A tyrosine on a helix of the target, a MoaD/ThiS family protein from unclassified Anaerolineae, was the landmark of the site addressed by this antibody Fv. Nearby lay a pair of phenylalanines on strands, while a tail rich in glycine and tryptophan offered a further surface.

Target sequence: MNVNFYATLRLITGKKTVSLDHLPDGVTVREVLEECFKLYPALRAELMKNDQEMLGHVHFFVNGRDVPYLPDVLETRISRSDKLDVFPAVGGGSGWGNGW

Starting heavy and light variable domains: VH: QVQLVQSGAEVKETGESLNISCKVSGNNFNAQIFSWVRQMPGNGLEWMGRINVSKSKTNYRPSFQGHVTISADKSTSTAYLQWRSLKASDTAMYYCARVSHLLSSSGTIFELIDIWGQGTMVTVSS VL: EIVMTQSPLTLPVTPGAPASISCRSSQSLVDSNGDNYLDWYLQKPGQSPQLLIYLASNRFSGVPDRFSGSGSGTDFTLKISRVEAEDVGVYYCMQAYEGFDFGQGTRLEIK

Modelled complex:
Amino acid sequence: MNVNFYATLRLITGKKTVSLDHLPDGVTVREVLEECFKLYPALRAELMKNDQEMLGHVHFFVNGRDVPYLPDVLETRISRSDKLDVFPAVGGGSGWGNGW
Amino acid sequence: QVQLVQSGAEVKETGESLNISCKVSGNNFNAQIFSWVRQMPGNGLEWMGRINVSKSKTNYRPSFQGHVTISADKSTSTAYLQWRSLKASDTAMYYCARVSHLLSSSGTIFELIDIWGQGTMVTVSS
Amino acid sequence: EIVMTQSPLTLPVTPGAPASISCRSSQSLVDSNGDNYLDWYLQKPGQSPQLLIYLASNRFSGVPDRFSGSGSGTDFTLKISRVEAEDVGVYYCMQAYEGFDFGQGTRLEIK
Repeated sequence: MNVNFYATLRLITGKKTVSLDHLPDGVTVREVLEECFKLYPALRAELMKNDQEMLGHVHFFVNGRDVPYLPDVLETRISRSDKLDVFPAVGGGSGWGNGW
Repeated sequence: QVQLVQSGAEVKETGESLNISCKVSGNNFNAQIFSWVRQMPGNGLEWMGRINVSKSKTNYRPSFQGHVTISADKSTSTAYLQWRSLKASDTAMYYCARVSHLLSSSGTIFELIDIWGQGTMVTVSS
Repeated sequence: EIVMTQSPLTLPVTPGAPASISCRSSQSLVDSNGDNYLDWYLQKPGQSPQLLIYLASNRFSGVPDRFSGSGSGTDFTLKISRVEAEDVGVYYCMQAYEGFDFGQGTRLEIK
């Protein structure tokens, strides 16, 4: 499965897409993150508040849906065909409902 | 499934205070954003303001600034809308609503309202 | 604040007929990536609003394919290809470009 990293996270990974082809269908978001942290230990501080929670402004999208808004959060199960996109805490828009 | 469950209907008089609640079932309340939307009798929807729980940051439509207070209690997973002094024109249905982040096909992070509470009817008699 | 203007305000429709609702914004809702920050909601009688369309043309999960959205910039349209009895309610457009502003609503009625 492929995990896409954006913005300053690419400074850590050196590339947009990290391939985790050894992970089977049905792994959790947490398990995907731990594999990424094995490869790129510096990612942990950029993405995690603690061992249980992501930082409040970090986004992990599963097919365009942000993990904090999914019922199972980090225990959300991933298919190998799912599109995974990870963003660091970036500034929001300037409007009344954008990026705040 | 995530649900937003609002407090019951209120019948109040002008000048009274009121605090209505929106309890969020499910995980991760602290990472979420909640809006309040007013619907006056026979009228359309009006966004009032929102709270970003993780940032403890509120934003108000200017017409509501100073008239209402939006807050959240992380320990009870509850968002609040509060008046210190109700007006007759505050008679309305009030919805809490979750604002979620999505990623567009063009790579833009955007916001939408994906889940609504059942509404709280507030009646203010003069 | 962006003024959102819907037309018509009341739309009587024969069952099975198409319906079209117009929404215009007082300023452009397009960002530099070409995304149009215009959403459509339906409020059925006695119910909370529900999301139908986001970013002008994307159907939300579970929304029937008879609903479609189009438009760009300041002019947007919601279409229902074949109106069913369950489609009765008030339709709202909402801009999400800068804050949230709703249109005044279009009441769809079966005649």

Nothing here was measured: the structures and the outcomes alike came from computational prediction. Numbering runs sequentially along each chain, with binder residues marked heavy or light; unmarked residues belong to the target.

In the starting design, which served as the first lead, that tyrosine, Y69, met both CDR-H1 and CDR-H3. CDR-H3 also covered the strand residues H59, F61, D85 and F87, and CDR-H2 and the adjoining framework lay against W96 and W100 in the tail.

For the heavy L102I + heavy I109V variant, predicted affinity fell relative to the starting design. In CDR-H3, heavy L102 had rested against R65, whereas isoleucine only grazed F61, G64 and R65. Heavy V109, a carbon smaller than its predecessor, kept F61 and F87 but lost H59. The pose shifted, giving CDR-H2 hydrogen bonds to H57 while heavy N28 let go of P68 and V73. Looser CDR-H3 packing may explain the loss, though neither substitution could be blamed alone.

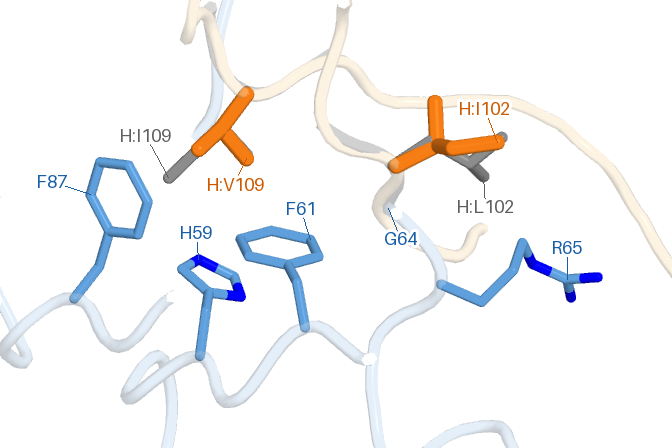
Heavy L102I + heavy I109V near H59, F61, R65 and F87, with old side chains in gray, new ones in orange and target residues in blue. Only one of the repeated predictions is pictured each time, with dashes for its possible hydrogen bonds; a bond that most other predictions lack is treated as absent in the text.

Following heavy H101R, modelled affinity stayed about level with the current lead. This CDR-H3 histidine had contacted H59, D66 and Y69, and arginine kept them all while adding a salt bridge to D66. Elsewhere, heavy K55 gained a hydrogen bond to H57, but heavy R98 lost one to the Y69 backbone, and heavy N52 and heavy K55 lost their packing against W100. Gains and losses may have cancelled, and the substitution was not kept.

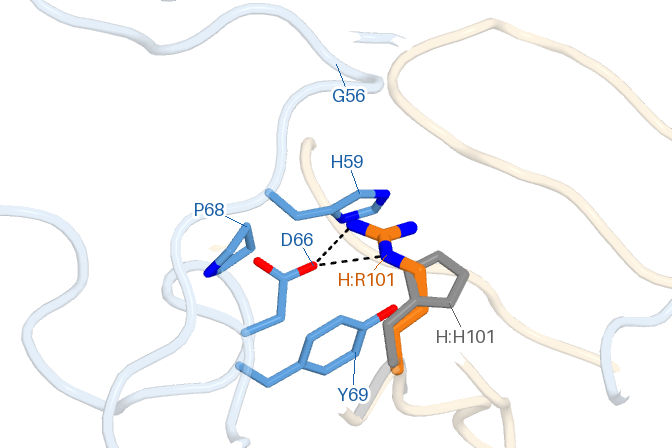
Heavy H101R beside H59, D66 and Y69.

The computed result for heavy I33L was essentially unaltered binding. In CDR-H1, isoleucine had only skimmed Y69 and W100, whereas leucine settled against W100. Heavy L102 lost its contact with R65, and heavy R98 no longer sat close to that like charge. Moving a branch point apparently redistributed contacts without net benefit, so the starting design remained the lead.

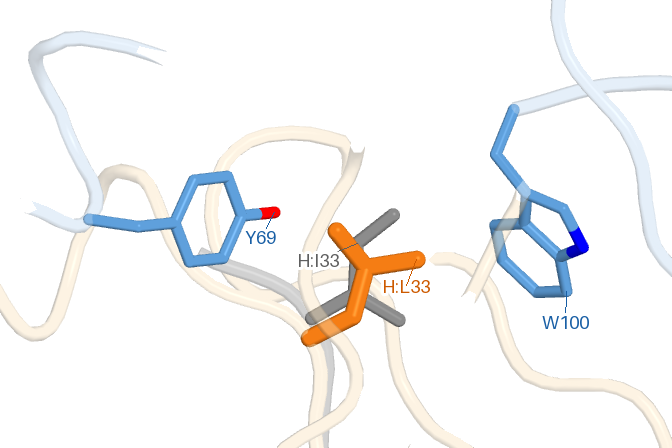
Heavy I33L with Y69 and W100.

For the heavy I109M variant, expected affinity dropped below that of the current lead. Methionine reached the same H59, F61 and F87 as isoleucine. Heavy A31 gained contact with P68, while heavy N52 and heavy K55 lost packing against W100, a loss that heavy H101R had tolerated. The contacts therefore gave no clear explanation, although a stiff, branched side chain may fit this aromatic patch better than a flexible one.

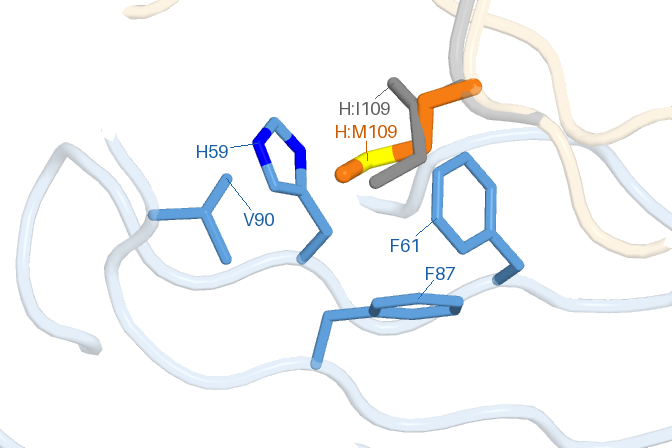
Heavy I109M among H59, F61, F87 and V90.

After heavy L102W, predicted affinity increased, and this variant became the current lead. Tryptophan lay against R65 as leucine had. A broad aromatic ring can interact favorably with arginine's flat, positively charged end, which plausibly made the same contact worth more. There were changes elsewhere too: the heavy A31 backbone gained a hydrogen bond to Y69, heavy Q32 lost its bond to the P68 backbone, heavy N28 eased off V73 and heavy R50 left W100.

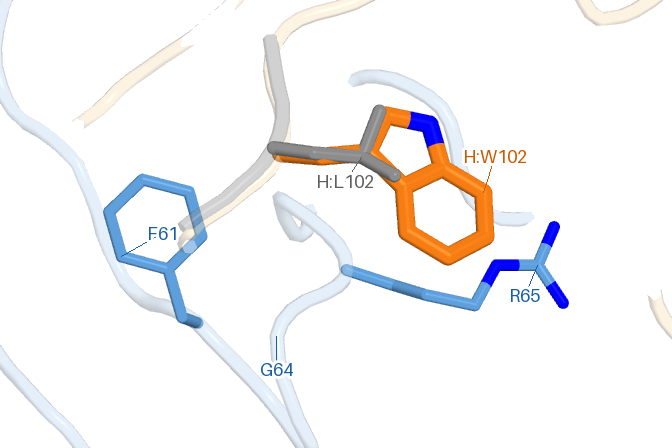
Heavy L102W next to F61, G64 and R65.

Tighter binding was computed for heavy N28G + light E98R, and both substitutions were carried forward. Neither position made more than glancing contact before or after, the first near V73 in CDR-H1, the second near G95 and W96 in CDR-L3. However, CDR-H1 contacts rearranged: heavy A31 met P68, heavy Q32 regained its bond to the P68 backbone, and the backbone hydrogen bond to Y69 passed from heavy A31 to heavy I33. Glycine's flexibility may have let the loop settle, but its effect could not be separated from the light chain's charge reversal.

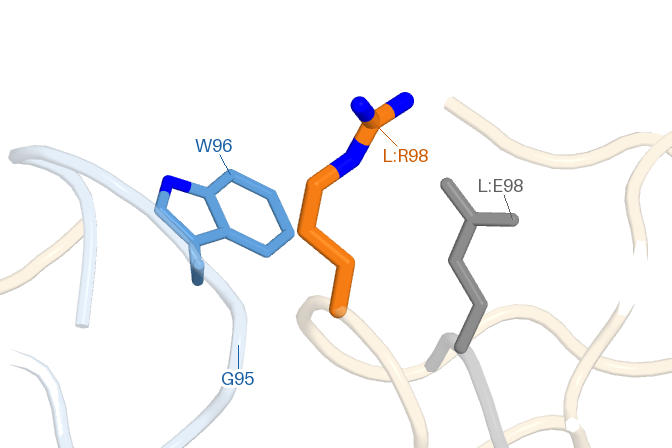
Light E98R with G95 and W96.

For the heavy L103M variant, modelled affinity fell relative to this new lead. The CDR-H3 leucine had nestled among F61, G64, D85 and F87, its backbone hydrogen-bonded to that of G64. Methionine kept the bond but traded packing against G64 for Y6, and light E1 picked up W100. Longer reach did not help, perhaps because leucine's compact shape matched the site better.

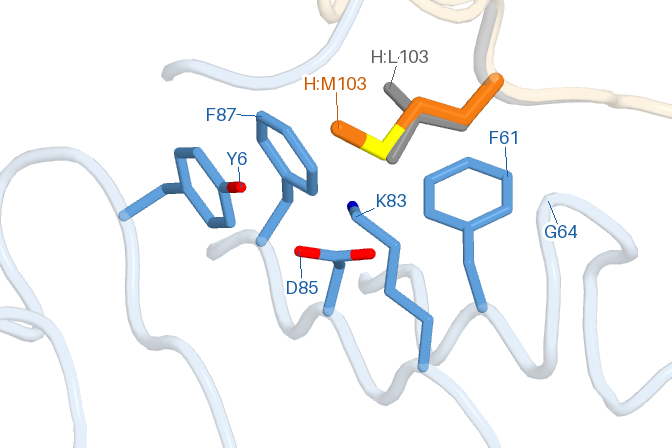
Heavy L103M among Y6, F61, G64, D85 and F87.

Following heavy L103Q, predicted affinity decreased sharply against the current lead. Glutamine preserved the backbone bond and the contacts with F61, G64 and D85, losing only F87. The size of the penalty suggested a chemical mismatch: an amide placed against phenylalanine gives up hydrogen bonds to water and gets little back.

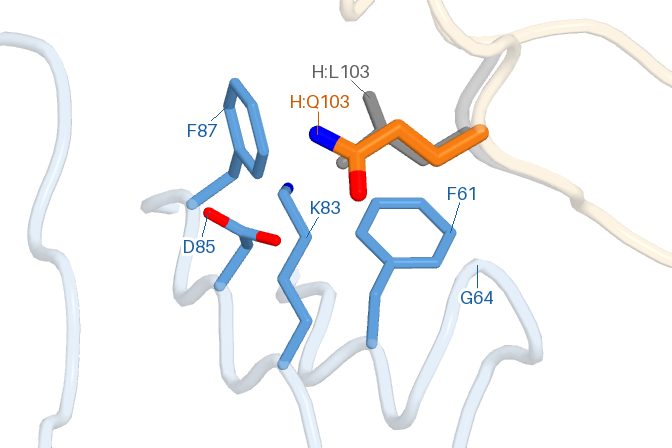
Heavy L103Q among F61, G64, D85 and F87.

For heavy N59Q, computed binding was about the same as the lead's. This CDR-H2 asparagine had touched W100; the longer glutamine added a hydrogen bond to it and reached W96, while heavy N52 and heavy K57 also met W100. A glycine-rich tail is probably mobile, so the cost of ordering it may have offset these contacts. The substitution was left behind.

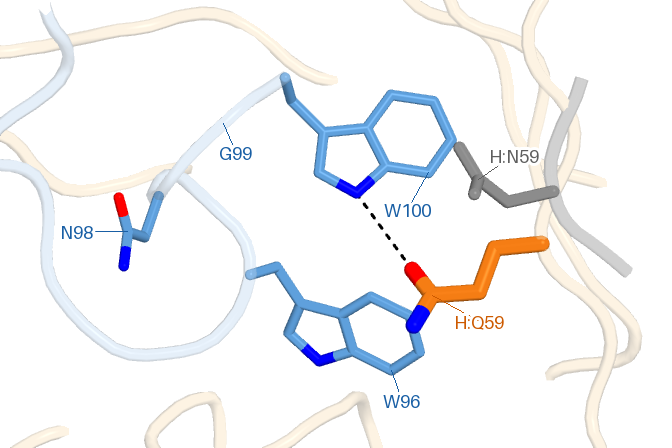
Heavy N59Q near W96 and W100.

For the heavy S100L + light R98M variant, expected affinity fell far below that of the current lead. In CDR-H3, leucine contacted Y69 as serine had, while light M98 lost the arginine's faint contact with G95 and W96. Heavy R98 also ceased to sit near R65, which by itself should relieve repulsion. These contacts did not explain so large a loss; crowding beside Y69 and removal of the light chain arginine were both possible causes.

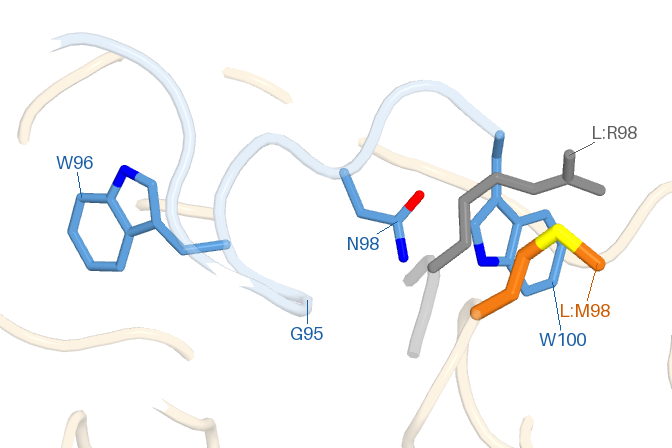
Light R98M with G95, W96, N98 and W100.

After heavy W102Y + light R98E, modelled affinity decreased relative to the current lead. Tyrosine still lay against R65, and the restored glutamate brushed W96 and W100 in place of G95 and W96. The smaller ring may have covered R65 less well, the charge reversal may have hurt, or both.

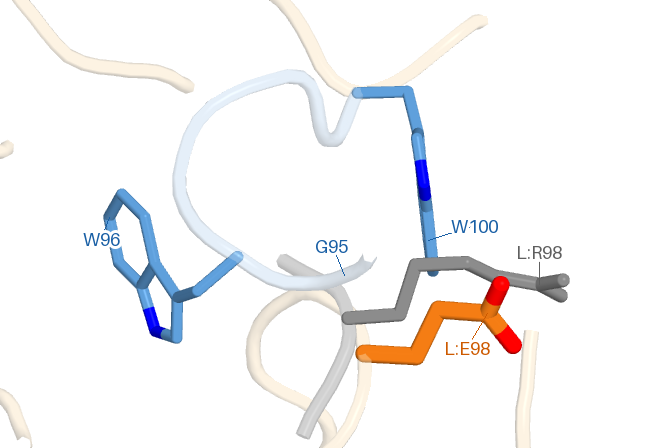
Light R98E with G95, W96 and W100.

Weaker binding was computed for heavy R50W + heavy N59S, both in CDR-H2. Heavy R50 had made no lasting target contact in the lead, whereas tryptophan rested against W96. Serine exchanged the asparagine's packing against W100 for a hydrogen bond to its backbone, and heavy V99 and heavy E111 also engaged W96. Again, extra tail contacts brought no benefit, though they did not reveal why this pair did worse.

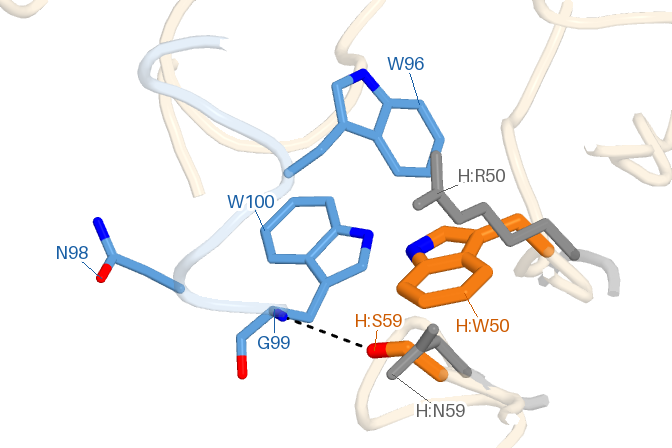
Heavy R50W + heavy N59S near W96 and W100.

For the heavy A31R variant, predicted affinity stayed roughly level with the current lead. Alanine in CDR-H1 had touched P68. Arginine kept that contact, reached M54 and hydrogen-bonded to the backbones of M54 and L55. Those bonds may only have repaid the cost of fixing a long, well-hydrated side chain in place, and alanine was retained.

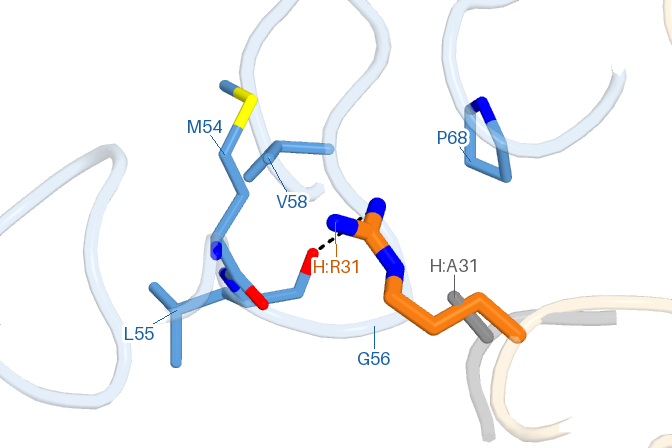
Heavy A31R beside M54, L55 and P68.

Following heavy N59A + heavy S100A, modelled affinity was broadly maintained, and the lead did not change. Heavy A59 only grazed W100, where asparagine had made firmer contact, and light E1 gained contact with that residue. Heavy A100 met Y69 as serine had. Neither polar group seemed essential, although compensation between the substitutions could not be excluded.

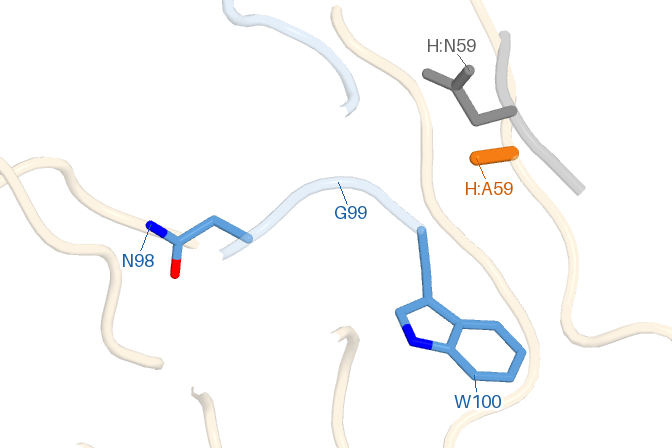
Heavy N59A near N98, G99 and W100.

The computed result for heavy Q32L + light R98E was weaker binding than the current lead's. Glutamine in CDR-H1 had hydrogen-bonded to the P68 backbone and leaned on Y69; leucine, whose side chain cannot form that bond, scarcely reached Y69. Heavy N27 lost its hydrogen bond to the P71 backbone, and the backbones of heavy I33 and heavy V99 lost theirs to Y69. Light E98 remained marginal, now near N98 and W100. Disruption around the helix was a plausible cause, but the light chain substitution may have contributed.

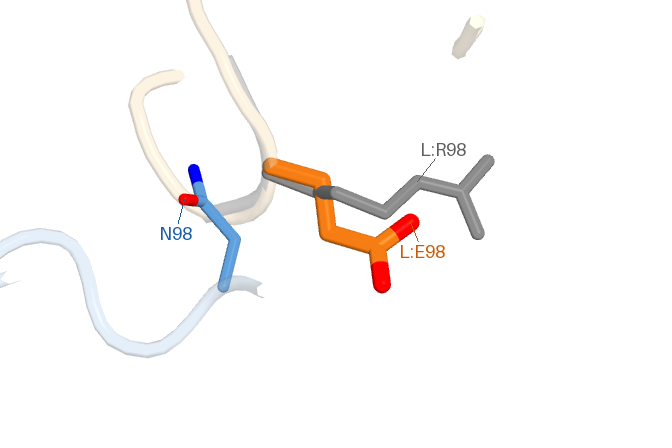
Light R98E near N98, with the old binder laid onto the new pose.

The best design overall carried heavy N28G + heavy L102W + light E98R. It was predicted to bind far better than the starting design, with moderate confidence in the modelled interface.

Final sequences: VH: QVQLVQSGAEVKETGESLNISCKVSGNGFNAQIFSWVRQMPGNGLEWMGRINVSKSKTNYRPSFQGHVTISADKSTSTAYLQWRSLKASDTAMYYCARVSHWLSSSGTIFELIDIWGQGTMVTVSS VL: EIVMTQSPLTLPVTPGAPASISCRSSQSLVDSNGDNYLDWYLQKPGQSPQLLIYLASNRFSGVPDRFSGSGSGTDFTLKISRVEAEDVGVYYCMQAYRGFDFGQGTRLEIK

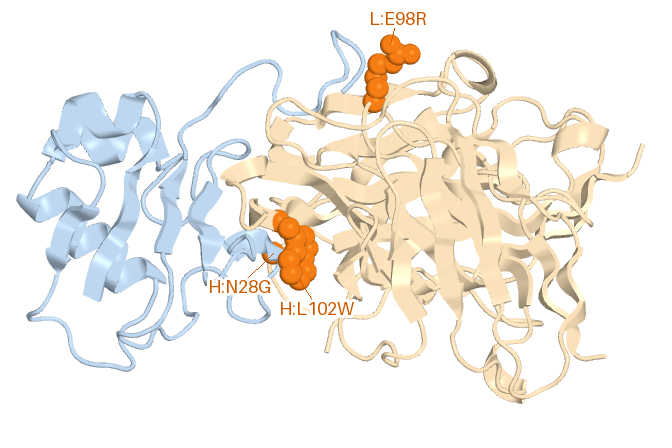
The whole final complex, with the target in pale blue, the binder in pale orange and side chains that differ from the start as orange spheres.

The predictions favored a binder that gripped the strands and helix with its heavy chain. Over F61 and F87, they preferred branched hydrophobic residues, leucine at heavy 103 and isoleucine at heavy 109. Against R65 they favored tryptophan at heavy 102, the only substitution to improve the design on its own. Around P68 and Y69, they supported keeping heavy Q32 and the neighboring backbone hydrogen bonds, with a small residue at heavy 100 and with heavy G28 and light R98 together, although all of this rested on paired substitutions. They argued against methionine at heavy 103 or 109, strongly against polar glutamine at heavy 103, and more tentatively against bulk at heavy 100. Extra arginine contacts from heavy 31 or 101, and further contacts with the tryptophan tail, offered no predicted gain.